Student: The target is a putative Fe2+/Zn2+ uptake regulation protein from Microthrixaceae.

Target sequence: MSRDRLDELLDDLRRRGGRVTSARRLVLAQLADDPKAHISAEELAERLQGDHPELHLATVYRTLRTLSDLGLVQHVHLGHGPAVYHLAEHHHGHVQCSECGRVFGLDHGVVDRLRNDLLIAHGFEIDDLHFALTGRCEACRSAKQDR

Starting minibinder sequence: PEELDEEDDEELDKEFYAEYGEFFDELYREYKENGKGMSQAEWEEELMDIDAKMFEEYEKRFIRRKQ

Folding the sequences together gives this model.
Amino acid sequence: MSRDRLDELLDDLRRRGGRVTSARRLVLAQLADDPKAHISAEELAERLQGDHPELHLATVYRTLRTLSDLGLVQHVHLGHGPAVYHLAEHHHGHVQCSECGRVFGLDHGVVDRLRNDLLIAHGFEIDDLHFALTGRCEACRSAKQDR
Amino acid sequence: PEELDEEDDEELDKEFYAEYGEFFDELYREYKENGKGMSQAEWEEELMDIDAKMFEEYEKRFIRRKQ
């Protein structure tokens, strides 16, 4: 993780009208450590509580909601599992494996091509795209071939 | 209305969860074990809504004390 990346996120938080607290810094630092990660609040809390055992799960939930309201974090939920959170700058679309439940962000290039194809082929202009599709990830597809 | 600085926000956060942190942790635990007939994402949202409403009322009192 780059200190420059966390500093940029904290500056962005302030520009959006938010203020830096210990909880907000810790959550953003964890997300910046793996900017492509999609993580549940419970897993995030578990990671943070290793060094901060006094941190309540509820604090993490509320922090994620605040960051989401300010547009720094987005969440996705599919089916009956937990919402997963990620930094807003990386993804407009998501896919979830129906077998293992993991959520993967789609490259903006893939989403941009879909947007373009819909416009060209069907005359349909997509606004902001926050879609989620279900299917099977490569790991689960490979495991199923052995059965 | 008077705006909070970052030290005030830090103090507010710590005060709120010192008072209500165990209450909410227990509530999340109960929902996780019981499910309440909802998906996990649904009951997470419900509990965050309750937290937000209680925090907003607490924040109003906190700001009033700072004046």
């Amino acid at each position: 993780m780059s200190r420059d990346r966390l500093d940029e996120l904290l500056d962005d938080l302030r520009r959006r009208g938010g203020r830096v607290t210990s909880a907000r810094r810790l959550v953003l630092a964890q997300l910046a450590d793996d900017p492509k990660a999609h993580i549940s609040a419970e897993e995030l809390a578990e990671r943070l509580q290793g060094d901060h055992p006094e941190l309540h799960l509820a604090t993490v939930y509320r922090t994620l909601r605040t960051l989401s309201d300010l547009g720094l974090v987005q969440h996705v939920h599919l089916g009956h599992g937990p919402a997963v959170y990620h930094l807003a700058e990386h993804h407009h679309g998501h896919v979830q494996c129906s077998e293992c439940g993991r959520v993967f962000g789609l490259d903006h290039g893939v989403v941009d091509r879909l947007r373009n194809d819909l416009l060209i082929a069907h005359g349909f202009e997509i606004d902001d795209l926050h879609f989620a599709l279900t299917g099977r990830c490569e790991a689960c597809r490979s495991a199923k071939q052995d059965r | 209305p008077e705006e909070l600085d970052e030290e005030d926000d830090e103090e507010l956060d710590k005060e709120f969860y010192a008072e209500y942190g165990e209450f909410f942790d227990e509530l999340y635990r109960e929902y996780k074990e019981n499910g309440k007939g909802m998906s996990q994402a649904e009951w997470e949202e419900e509990l965050m809504d309750i937290d937000a409403k209680m925090f907003e009322e607490y924040e109003k009192r906190f700001i009033r004390r700072k004046q």

Every structure and binding outcome here is computed, and nothing is measured. Imagine a variant that differs from the starting binder only by E45->Y. How does its affinity compare?

Tutor: Its predicted affinity is lower, so E45 stays. This helix 2 residue only grazes the target's R65. Tyrosine rests against that arginine but removes a negative charge beside it, which may be the cost. Contacts also shift farther away, where the binder's E6 loses its salt bridge to the target's R14.

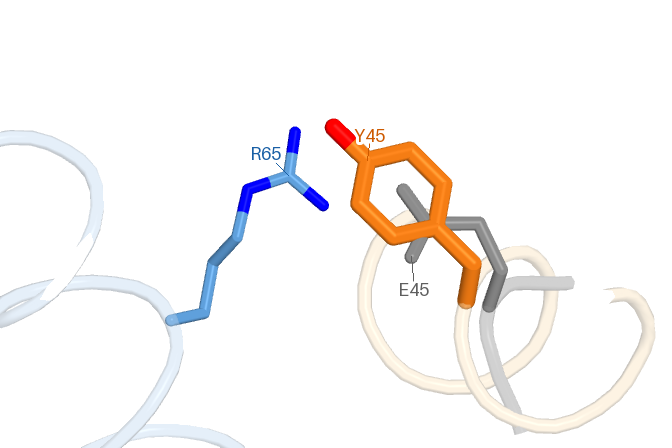
E45->Y beside the target's R65, with the old side chain gray, the new one orange and target residues blue. Each close-up shows one of several predicted models, with close polar atoms joined by dashes; the text goes by what most predictions agree on, which may be fewer bonds.

Student: Is the G21->Q variant worse at binding than the best design so far?

Tutor: Yes, it is predicted to be far worse. G21 in helix 1 scarcely meets the target's H56. Glutamine presses against it, the binder shifts, and its E6 loses polar links to the target's R14 and V20. New contacts form but apparently do not compensate. There may be too little room for glutamine, and glycine stays.

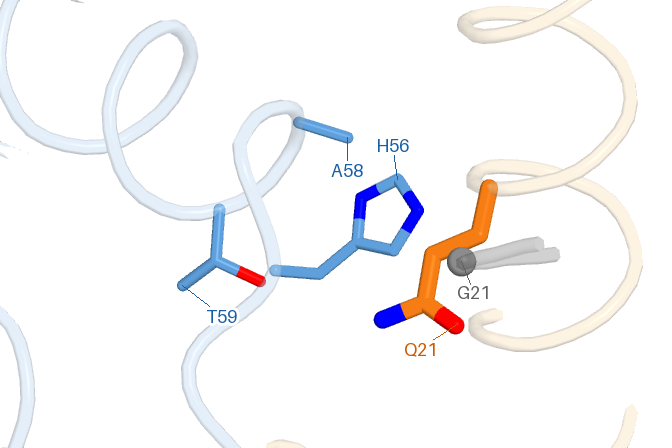
G21->Q with the target's H56, A58 and T59.

Student: What is the verdict on D9->E together with D25->Y: tighter, looser or the same?

Tutor: Looser, in the prediction, so neither helix 1 substitution is kept. Position 9 trades a salt bridge with the target's R19 for one with R24. The binder's D25 hydrogen bonds to the target's H56 and the backbone of L57 and A58, whereas tyrosine merely lies against H56. Losing those bonds is a plausible cause, but the two substitutions are not separated.

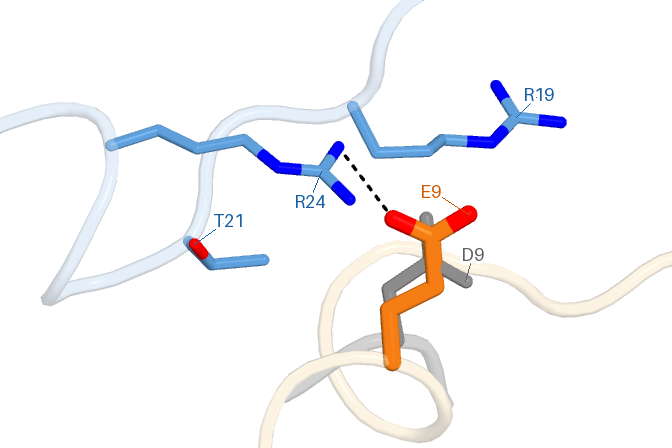
D9->E with the target's R19, T21 and R24.

Student: If E44->D is adopted, is it worth keeping?

Tutor: No, predicted binding declines sharply. From helix 2, E44 hydrogen bonds to the target's Y61 and the backbone of A83, and lies against Y61 and P82. Aspartate retains only the Y61 contacts. Since the charge is unchanged, the extra reach of glutamate seems to be what matters.

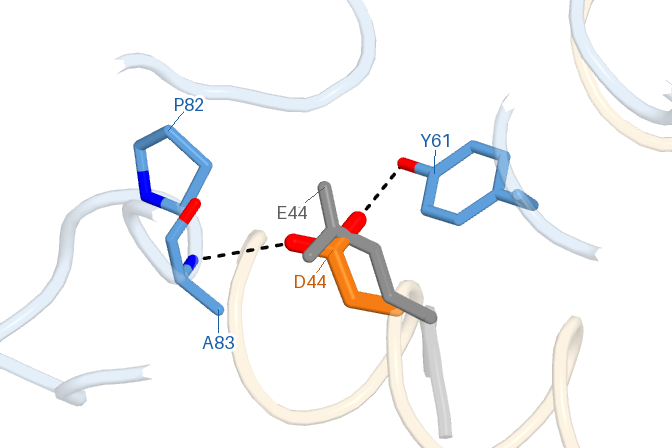
E44->D with the target's Y61, P82 and A83.

Student: How does K32->R alter the interaction with the target?

Tutor: It enhances the modelled interaction, and this variant becomes the best design so far. Both side chains reach from helix 1 to form a salt bridge with the target's E42, and lysine also lies against it. Arginine's guanidinium group may pair better with the carboxylate, though the contacts alone do not explain the gain.

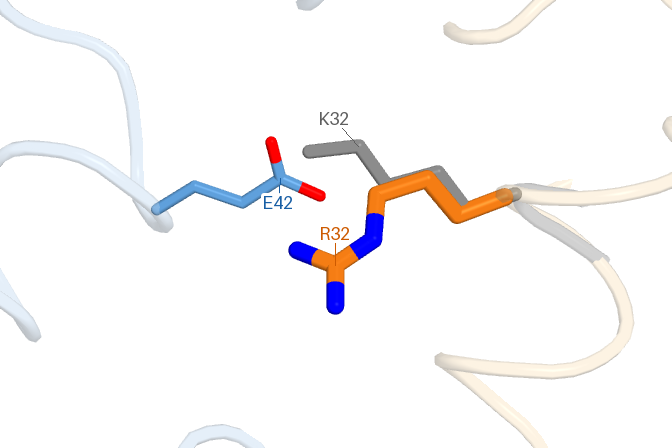
K32->R with the target's E42.

Student: Is it true that E46->V leaves binding unaffected?

Tutor: Yes, predicted binding is essentially unaffected. Neither glutamate nor valine at this helix 2 position makes a lasting contact with the target, which probably explains the indifference. E46 stays.

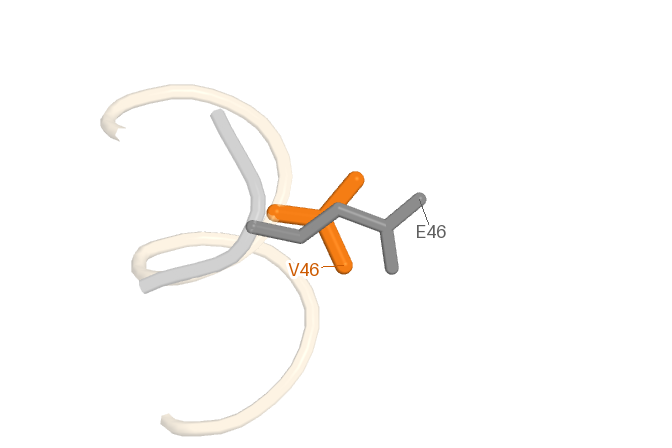
E46->V, with no target residue close enough to be drawn.

Student: Suppose the only change to the best design so far is E10->D. How does affinity compare?

Tutor: Predicted affinity is higher, so D10 is carried forward with R32. Like glutamate, this helix 1 aspartate hydrogen bonds to the side chain and backbone of the target's S22, but it also nestles against T21. The binder's K14 gains a hydrogen bond to S22, while its S39 loses touch with the target's H80. The shorter side chain may let helix 1 fit more snugly here.

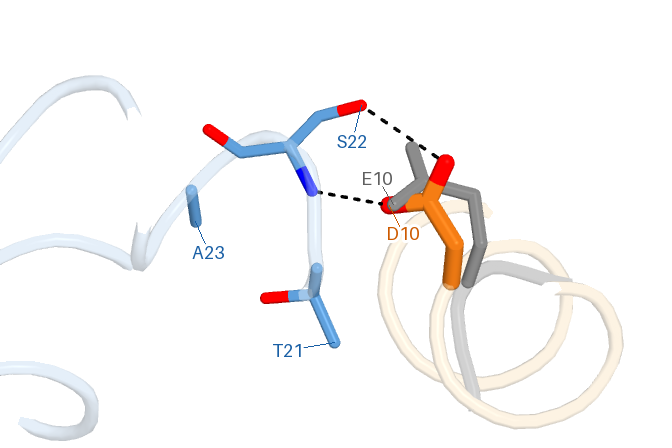
E10->D with the target's T21, S22 and A23.

Student: Does a variant with D5->S and D13->E bind worse than the best design so far?

Tutor: No, it is predicted to bind better, and both substitutions are kept. Position 5, in the loop before helix 1, only brushes the target's R19 either way. In helix 1, position 13 gives up a salt bridge with the target's R62 for one with R24, and now touches and hydrogen bonds to T21. That makes E13 the likelier contributor, though no variant isolates it.

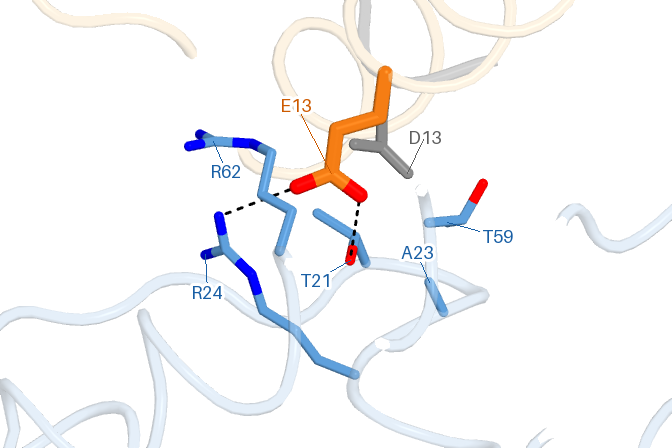
D13->E with the target's T21, A23, R24, T59 and R62.

Student: Tighter, looser or the same for D51->E?

Tutor: About the same, as computed, so D51 stays. In the best design so far, this helix 2 aspartate hardly reaches the target's A58 and R62. Glutamate settles against A58, but the binder's K14 loses its hydrogen bond to the target's S22. The two changes may offset each other.

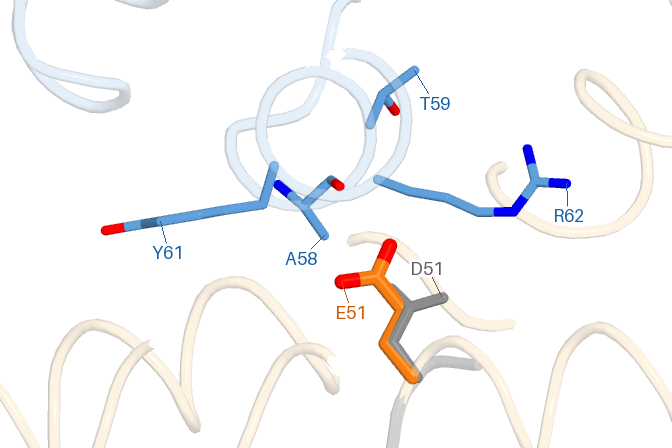
D51->E with the target's A58, T59, Y61 and R62.

Student: Are E6->D and M48->Y worth adopting together?

Tutor: No, predicted binding falls steeply. In helix 1, D6 preserves what E6 does: a salt bridge to the target's R14, contact with R19 and V20, and a hydrogen bond to the V20 backbone. In helix 2, M48 lies against the target's Y61 and R65, while tyrosine keeps only R65. The binder's D49 also loses its salt bridge to R65, and its E44 loses contact with the target's P82. The contacts point toward position 48, but this pair alone cannot settle that.

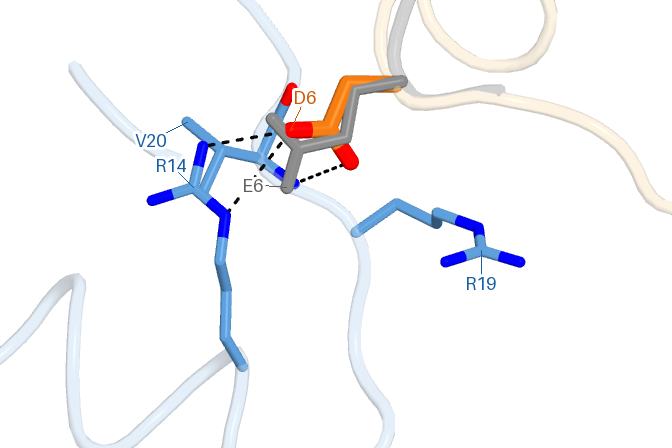
E6->D, from the variant that also has M48->Y, with the target's R14, R19 and V20.

Student: What does E6->D do to the interaction by itself?

Tutor: It leaves the predicted interaction about the same, and E6 stays. Aspartate again holds the target's R14, R19 and V20, so this site appears to accept either length of acidic side chain. On its own, then, this substitution does not account for the pair's decline.

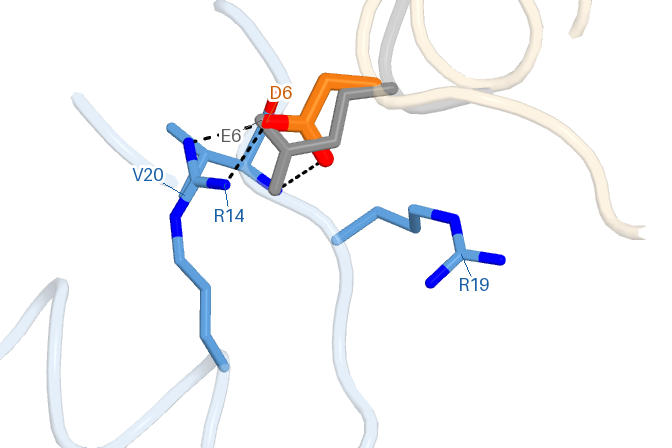
E6->D with the target's R14, R19 and V20.

Student: Is binding unaffected when E6->D is combined with A41->S?

Tutor: Essentially, yes, according to the prediction, and neither is kept. D6 makes the same contacts as before, and serine at position 41 in helix 2 sits against the target's H77 just as alanine does. An added salt bridge between the binder's E3 and the target's R19 brings no evident benefit.

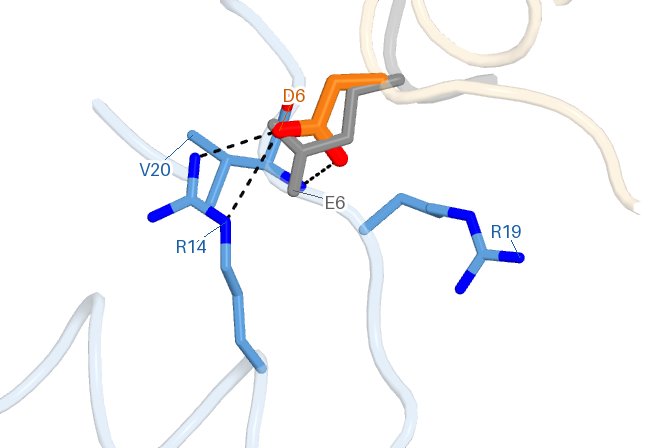
E6->D, from the variant that also has A41->S, with the target's R14, R19 and V20.

Student: Picture E46->V again, now on the current best design so far. How does affinity compare?

Tutor: Expected affinity is comparable. Even with the substitutions adopted since, neither residue engages the target steadily, and E46 remains.

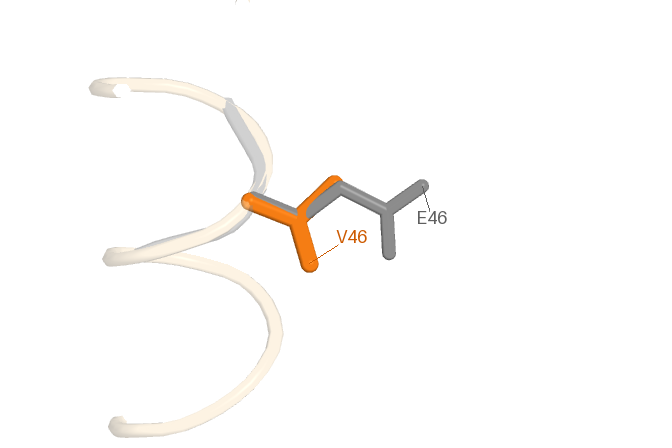
E46->V, with no target residue near enough to show.

Student: Is the E45->D variant worse at binding?

Tutor: No, the two are predicted to be comparable, and E45 stays. In the best design so far, E45 forms a salt bridge with the target's R65, whereas D45 hydrogen bonds to that arginine through its own backbone. Together with the earlier tyrosine result, this suggests that negative charge here matters more than the exact contact.

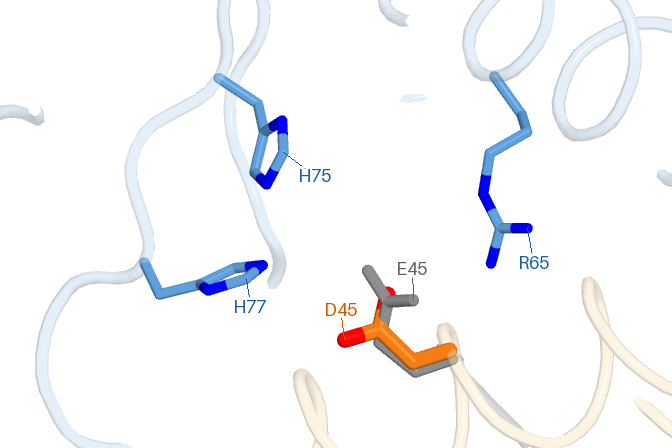
E45->D with the target's R65, H75 and H77.

Student: And the verdict on M48->Y alone: tighter, looser or the same?

Tutor: Looser, as modelled, so M48 stays. Tyrosine again loses the target's Y61, and the binder's D49 loses its salt bridge to R65. The binder's D25 also drops its hydrogen bond to the target's A58 backbone, although D51 gains a salt bridge to the target's R62. Flexible methionine probably fits between Y61 and R65 better than a rigid ring. The decline is smaller than with E6->D alongside, for reasons the contacts leave unclear.

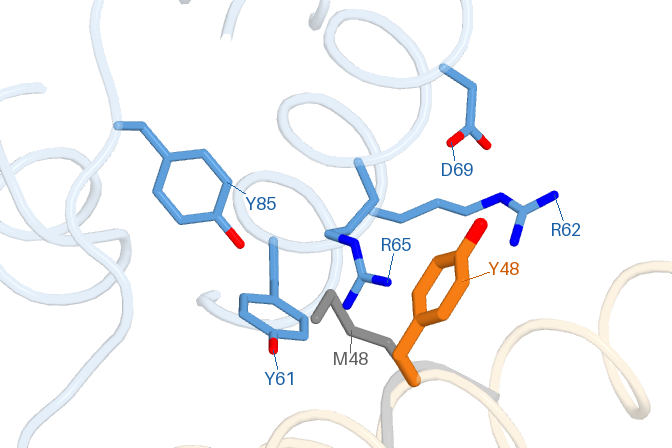
M48->Y with the target's Y61, R62, R65, D69 and Y85.

Student: Is F55->I worth keeping for binding purposes?

Tutor: Not especially, as predicted binding barely changes, so F55 stays. Both side chains lean from helix 2 onto the target's R62, suggesting that a hydrophobic group serves here without needing to be aromatic.

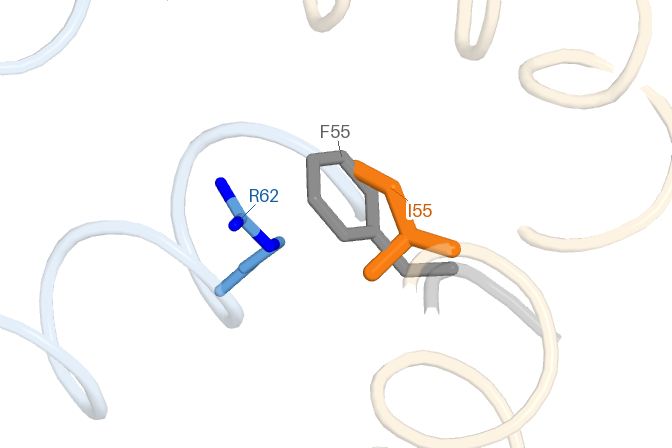
F55->I with the target's R62.

Student: Which design is best overall?

Tutor: The one carrying D5->S, E10->D, D13->E and K32->R. It is predicted to bind far better than the starting design, and its interface is modelled with confidence.

Final sequence: PEELSEEDDDELEKEFYAEYGEFFDELYREYRENGKGMSQAEWEEELMDIDAKMFEEYEKRFIRRKQ

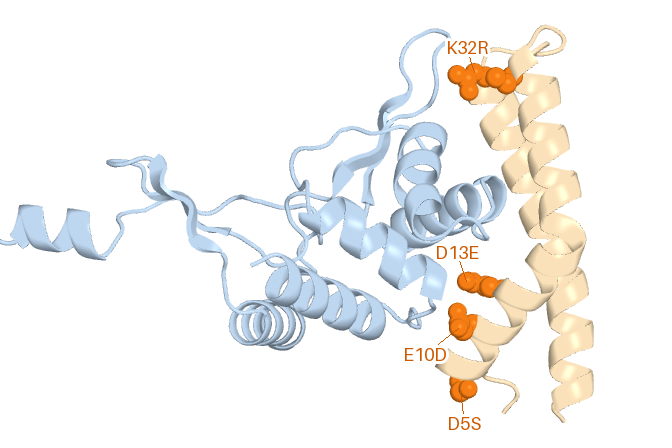
The whole final complex, with the target pale blue, the binder pale orange and side chains that differ from the start as orange spheres.

Student: What does this target want from a binder?

Tutor: The predictions favor an acidic face set against the target's arginines: the binder's E6 pairs with R14, D9 with R19, E13 with R24, and E45 and D49 with R65. Opposite the target's E42 the charges reverse, and arginine is favored over lysine at binder position 32.

The preferred length of acid depends on the site. Aspartate is favored at position 10, beside the target's T21 and S22, and glutamate at 44, where it spans the target's Y61, P82 and A83. Either serves at 6, 45 and 51.

Between these polar anchors, the binder's Y17, F24, Y28 and M48 cover the target helix around A58, Y61 and R62, while D25 hydrogen bonds to the backbone at its start. Position 55 accepts phenylalanine or isoleucine, and 41 appears to accept alanine or serine. The predictions argue against glutamine in place of G21, shortening E44, and tyrosine at 45 or 48. Tyrosine at 25 is also suspect, though it appears only alongside another substitution.